The target was a tetratricopeptide repeat protein from Streptomyces rubiginosohelvolus, possibly a single domain of it.

Target sequence: NLANALDNLGEHEQARRLHMDTLERHRLILGPDHPDTLTSANNLATALANLRQFRAAEQILGDARARSRRVLGENHPDTQRLTENLAQVLTALGRPFEAHRLRAPGGKKGQRRKRR

The starting design, a 93-residue minibinder: SSDDFDIDSLSDEEKAEALAKFNVTPESFKENLDFMRRDLIESPDAPEAREDFKGFMREYAKGNLSEEDRAVAKIFLVLFAALSPEDRAAILA

Predicted structure:
Amino acid sequence: NLANALDNLGEHEQARRLHMDTLERHRLILGPDHPDTLTSANNLATALANLRQFRAAEQILGDARARSRRVLGENHPDTQRLTENLAQVLTALGRPFEAHRLRAPGGKKGQRRKRR
Amino acid sequence: SSDDFDIDSLSDEEKAEALAKFNVTPESFKENLDFMRRDLIESPDAPEAREDFKGFMREYAKGNLSEEDRAVAKIFLVLFAALSPEDRAAILA
Repeated sequence: NLANALDNLGEHEQARRLHMDTLERHRLILGPDHPDTLTSANNLATALANLRQFRAAEQILGDARARSRRVLGENHPDTQRLTENLAQVLTALGRPFEAHRLRAPGGKKGQRRKRR
Repeated sequence: SSDDFDIDSLSDEEKAEALAKFNVTPESFKENLDFMRRDLIESPDAPEAREDFKGFMREYAKGNLSEEDRAVAKIFLVLFAALSPEDRAAILA
């Protein structure tokens, strides 16, 4: 989409502004849990990471991932994408233990307990 | 046992290389260390997390990790070594 093209052209600040406006609009119109809202959050976080604003990216991805896990489940491809993007941001922040735990099957081992 | 990881296995140079590879600063080191303590000691799920941690470090000690995971395991070792002896004992118990 247009925002991804701007990232590829090295215009990361324009991408950030576009994705922020889109996310705000999606939260209002579609709600914070809607899949399109979560996609907008992921796009914004990518733009923030390209600008090396990793703490801001972490906040956006953390919220989006938590919502995706509730709505779509841990194993849904969209949740896995958010998880991997968050882990990459945590690694960039110098927090590789936390990143590894996020990727690790601790959630999968919790899933082994899920036979409720 | 010979399967166990050794907190003294890395030279100071190897520790520095591991930390630099992941851009670990004093602030992020503290953040990782605090997270490790919460995850492996304080959390209600800490017993399971400790078994996962020990399993990962056992594979590191055996040489069974990919290059990427081996680099991560070195960070785990540096963080674990920085815990108090009491915390280390709790995790290994």

The site lay mostly near the target's C-terminus, where a helix carrying T91 turned through G94 and R95 into a helix carrying P96, F97, E98, H100 and R101. Target R55 joined it from earlier in the chain. The binder faced this surface with four helices and the loop between the first two.

All structures and changes in binding described here were computed, not measured. Each mutant was made from the best design so far, called the template, and compared with it.

In a word, the prediction for E48Y was worse. Binder E48, on helix 3, had only grazed target G106, K109 and R113, and the tyrosine only grazed target R112. Binder N32 also lost its hydrogen bond to the backbone of target G94. Removing a negative charge beside the target's basic tail may have cost some attraction, which can act without close contact.

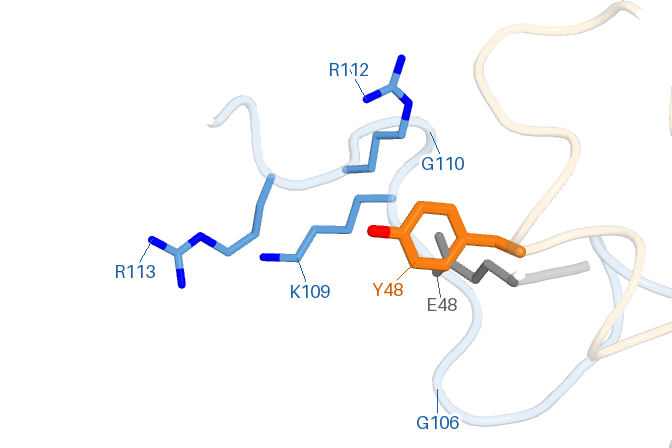
E48Y beside target G106, K109, R112 and R113, with the old side chain in gray, the new one in orange and target residues in blue. Only one of the repeated predictions is pictured each time, with dashes for its possible hydrogen bonds; the text goes by what most predictions agree on, which may be fewer bonds.

Grafting F35I onto the template greatly loosened its predicted grip. Binder F35, on helix 2, had rested against target F97, E98 and R101, whereas the mutant could not be placed on the target with confidence. A shorter, beta-branched side chain probably could not cover the surface that the flat ring had spanned.

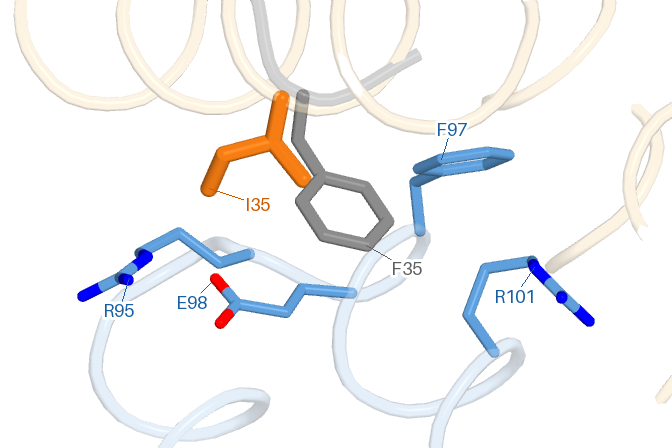
F35I with target R95, F97, E98 and R101.

The computed verdict on F22Y was neutral, and the template stayed. Either ring at this helix 1 position lay against target T91 and P96, so the added hydroxyl appeared to be tolerated without helping. Elsewhere, binder N32 lost its hydrogen bond to target G94 and gained packing against target F97.

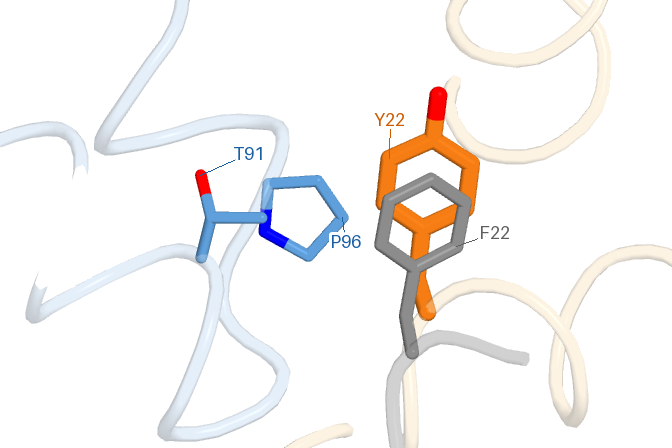
F22Y next to target T91 and P96.

With F35M, predicted affinity fell below the template's. Methionine kept the contacts with target F97 and E98 but lost the one with R101, and binder V24 came away from target G94. A flexible hydrophobic chain seemed able to do only part of the ring's work.

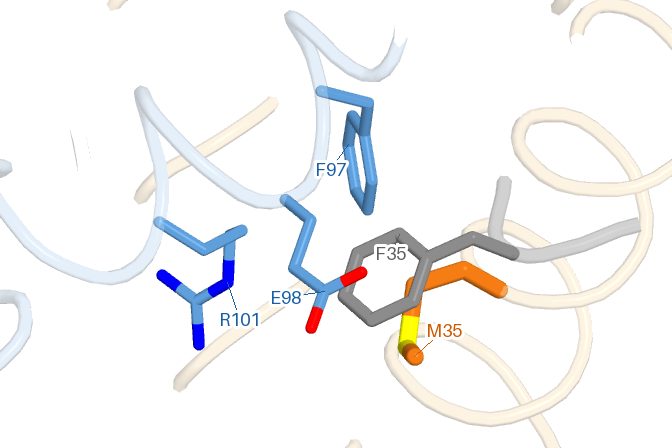
F35M with target F97, E98 and R101.

One word covered the prediction for N23Q: neutral. This binder loop residue had brushed target G94, and the longer amide brushed both A92 and G94. Neither form made a substantial contact, and the edit was left behind.

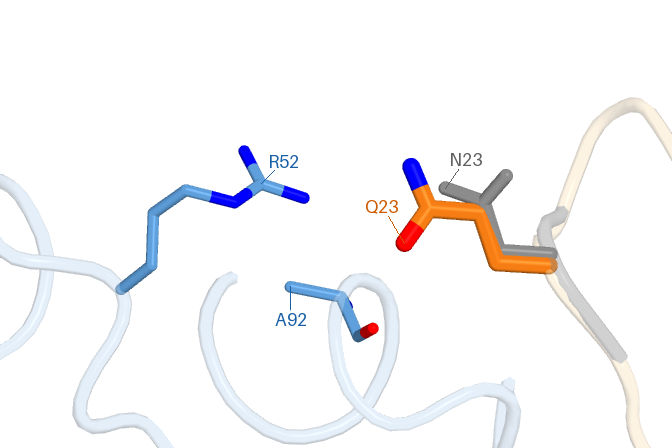
N23Q with target R52 and A92.

Adding N23T+N32M to the template left its modelled grip about the same. Binder residue 23 still only skimmed target G94. On helix 2, N32 had hydrogen-bonded to the backbone of target G94 and F97 and leaned on R95; methionine gave up those bonds and lay along R95, P96 and F97. Binder S28 gained contact with target R95, while binder V24 and L40 lost theirs with target G94 and F97. New packing may have offset the lost bonds, although the edits were not tested separately. Neither was kept.

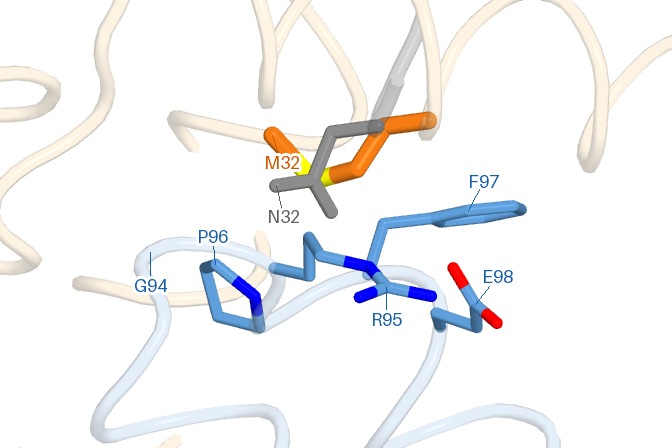
N32M among target G94, R95, P96, F97 and E98.

For L40I, the predicted verdict was neutral. The leucine on binder helix 2 had packed against target F97, which the isoleucine hardly reached. That contact therefore appeared to contribute little, and the template was unchanged.

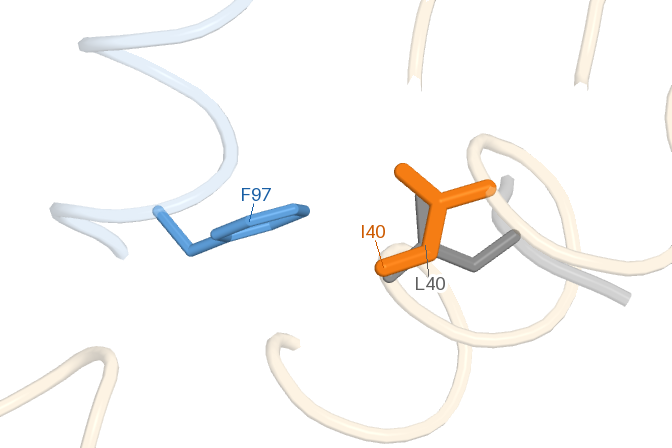
L40I beside target F97.

The L79A mutant retained the template's predicted affinity and was not carried forward. Trimming this helix 4 leucine removed its contact with target F97 and supplied no lasting replacement. Several other binder side chains surrounded that ring, which may explain why one could be spared.

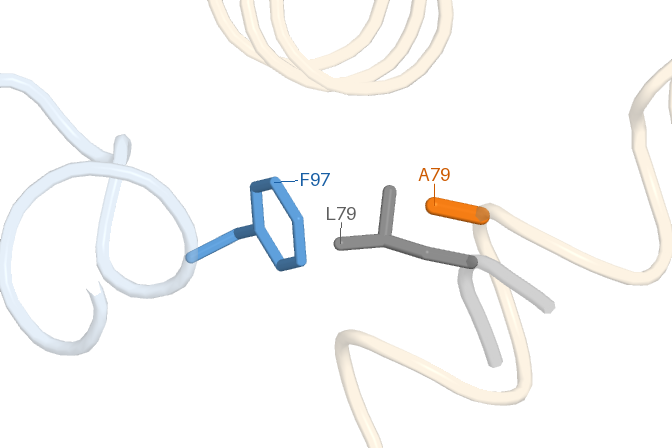
L79A beside target F97.

Summed up briefly, V24H+F35D was predicted to be far worse. Binder V24 had sat against target G94, and binder F35 against target F97, E98 and R101, but the mutant had no reliable bound arrangement. Putting a small charged group in place of the ring was the likelier cause, given the earlier losses at position 35, though a share for the loop histidine could not be excluded.

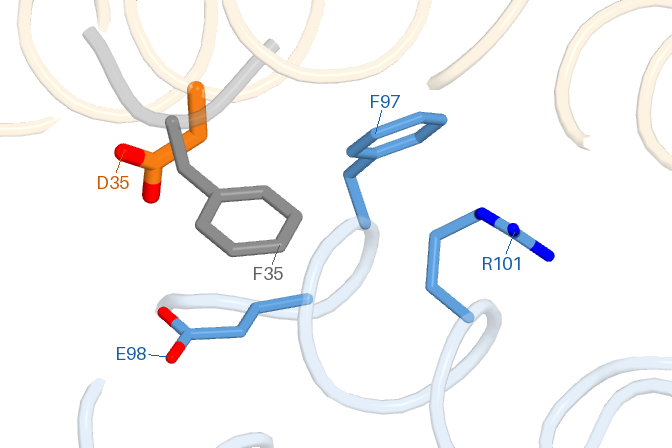
F35D with target F97, E98 and R101.

Grafting V24N+F35Y onto the template made little difference to its predicted grip, and neither edit was adopted. Binder N24 had no stable contact, but Y35 kept all the phenylalanine's partners, target F97, E98 and R101. Binder S28 and N32 lost their hydrogen bonds to target G94, while target F97 gained packing from binder N32 and D39 and lost it from L79. Beside the other substitutions at position 35, this suggested that an aromatic ring was what mattered.

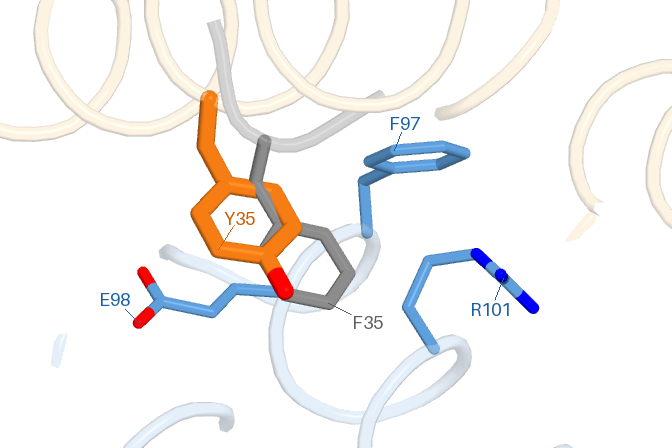
F35Y with target F97, E98 and R101.

The predicted verdict on N32S+D52E was a gain, and this mutant became the template. Serine gave up the asparagine's backbone hydrogen bonds and only grazed target G94, R95 and F97. On binder helix 3, glutamate kept the aspartate's salt bridge to target R101. Binder L40 lost contact with target F97. The longer acid may have reached the arginine more comfortably, or the smaller serine may have eased the fit at the turn, but the contacts showed no clear cause and neither edit could be credited alone.

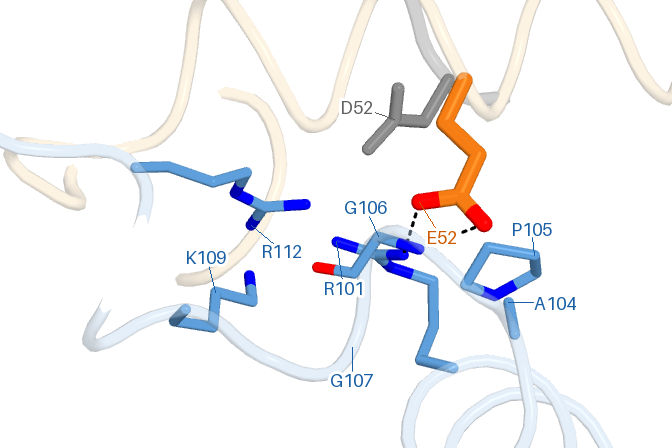
D52E with target R101 and nearby residues including P105, G106 and K109.

Predicted affinity held steady with S2P, which was not kept. Neither serine nor proline made a lasting target contact from this loop at the binder's N-terminus.

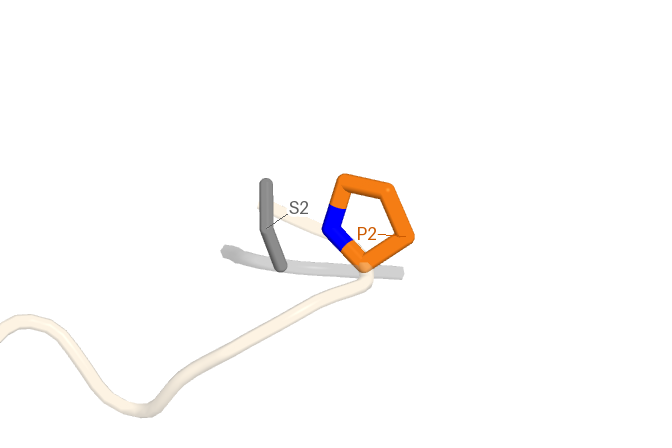
S2P, with the old binder laid onto the new pose and no target residue close enough to draw.

In short, the prediction for S32A was far worse. Binder S32 had only light contact with target G94, R95 and F97, and alanine had none that persisted. So small a change in contacts did not explain so large a loss. The hydroxyl may have supported the local geometry, but polarity alone was unlikely to be the rule, since methionine had been tolerated here in an earlier double mutant. Serine stayed.

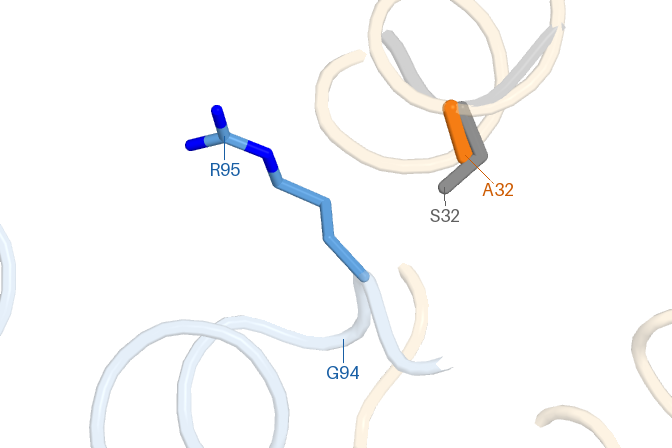
S32A next to target G94 and R95.

Putting I75V into the template improved its predicted grip, and the edit was carried forward. On helix 4, valine met target P96 just as isoleucine had, with one carbon fewer. Binder L40 regained target F97 and binder F76 picked up target P96, while binder V72 and L79 lost target H100 and F97, respectively. The smaller side chain may have let the helix settle better against the proline.

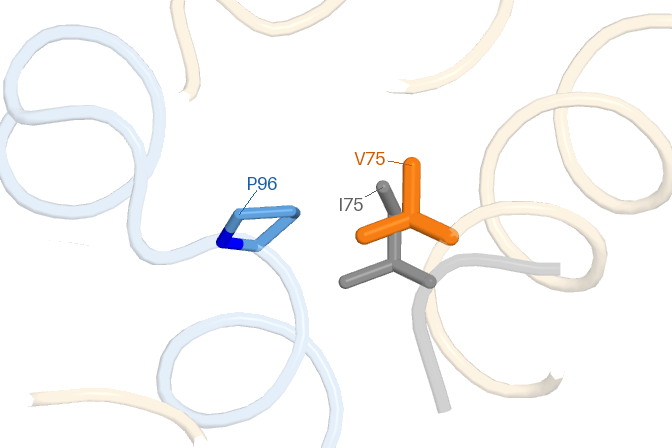
I75V beside target P96.

F22N drew a neutral computed verdict and was set aside. In this template, binder F22 rested on target P96, whereas asparagine only skimmed T91, G94 and P96. Together with the tyrosine result, this suggested that the helix 1 ring was dispensable.

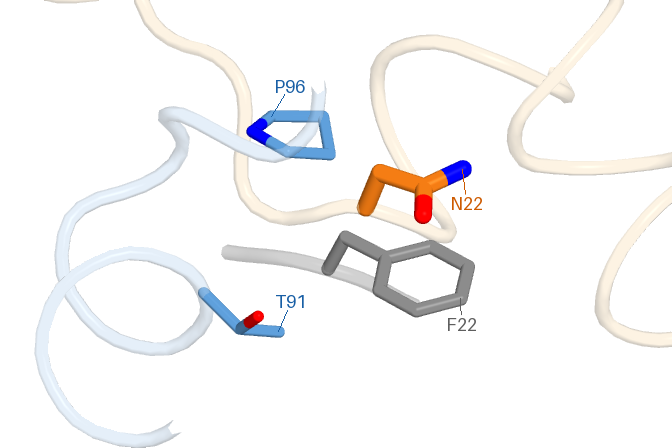
F22N next to target T91 and P96.

S2P, tried again on the template that now held V75, left predicted affinity where it was. Binder position 2 still had no steady partner on the target with either side chain, and it remained serine.

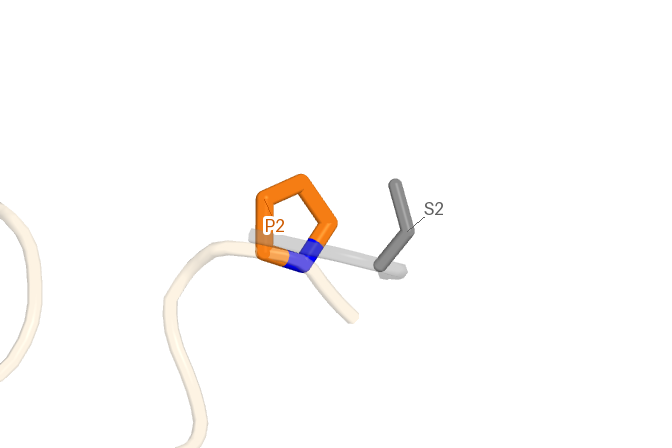
S2P, shown with the old binder overlaid on the new pose and no target residue within drawing range.

The word for F53L, as predicted, was better, and it joined the template. Leucine on helix 3 packed against target F97, as the phenylalanine had. Binder E31 gained packing with target R95 and binder V72 regained target H100, while binder F76 lost target P96 and H100. A smaller hydrophobic residue may have accommodated the target's ring more easily, although the mixed shifts left the cause uncertain.

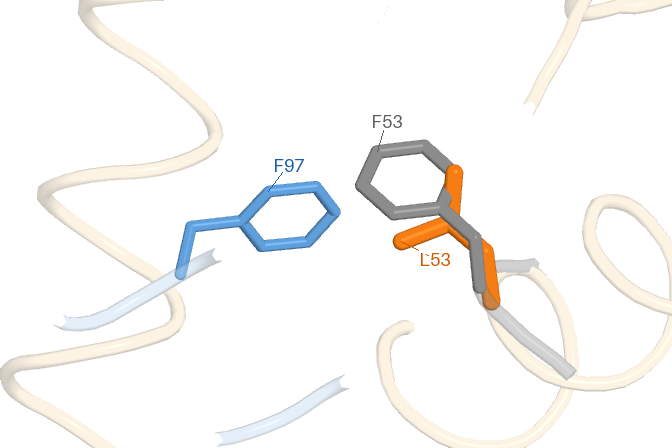
F53L beside target F97, with the old binder laid onto the new pose.

Grafting K30R onto the template left its expected grip essentially unchanged, so lysine stayed. Neither basic side chain engaged the target steadily from this helix 2 position. Binder E31 lost its packing against target R95 at no evident cost.

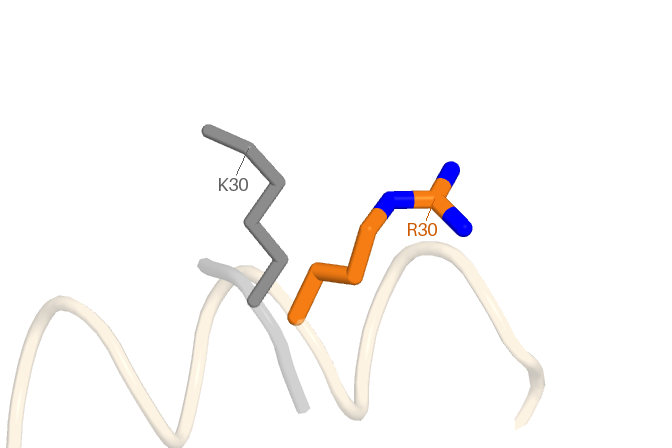
K30R, with no target residue close enough to draw.

The modelled verdict on V78M was neutral, and it was not adopted. Neither valine nor the longer methionine held a target contact from this spot on helix 4. Binder L40 slipped off target F97, again with little apparent consequence.

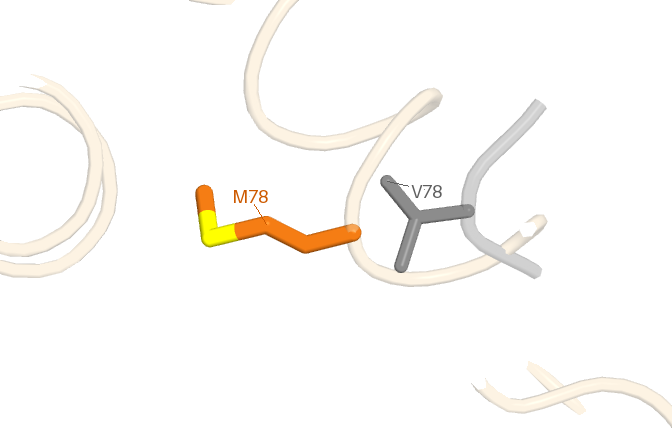
V78M, with no target residue near enough to be shown.

The best design overall carried N32S+D52E+F53L+I75V. It was predicted to bind far better than the starting design, and its interface was modelled with confidence.

Final sequence: SSDDFDIDSLSDEEKAEALAKFNVTPESFKESLDFMRRDLIESPDAPEAREELKGFMREYAKGNLSEEDRAVAKVFLVLFAALSPEDRAAILA

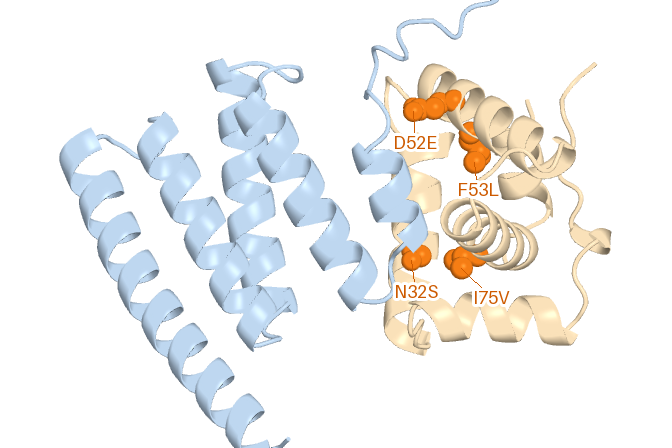
The whole final complex, with the target in pale blue, the binder in pale orange and the side chains that differ from the start as orange spheres.

Taken together, the predictions favored a binder that surrounded target P96 and F97 with hydrophobic side chains and met the neighboring arginines with acids. The clearest preference was for an aromatic ring at binder position 35, spanning target F97, E98 and R101. Phenylalanine served, as did tyrosine within a double mutant. Around it, more bulk was not always better: leucine was favored over phenylalanine at binder position 53, against target F97, and valine over isoleucine at position 75, against target P96. Binder M36, L40, F76 and L79 completed the enclosure of target F97, and binder F56 and V72 covered target H100.

On the polar side, binder D39 and E52 formed salt bridges with target R101, binder E27 and E31 with target R55, and E31 also with target R95. Binder S28 hydrogen-bonded to the backbone of target G94. Of these binder positions only 52 was edited, so the value of the others was inferred from the structure alone. Serine at 32 and glutamate at 52 were favored as a pair.

The edits to avoid, by these predictions, were non-aromatic replacements at binder position 35, alanine in place of S32, and tyrosine in place of E48 near the target's basic tail. Binder positions 2, 22, 23, 30, 40, 78 and 79 accepted the substitutions tried with little predicted change, making them the likeliest places to allow further variation.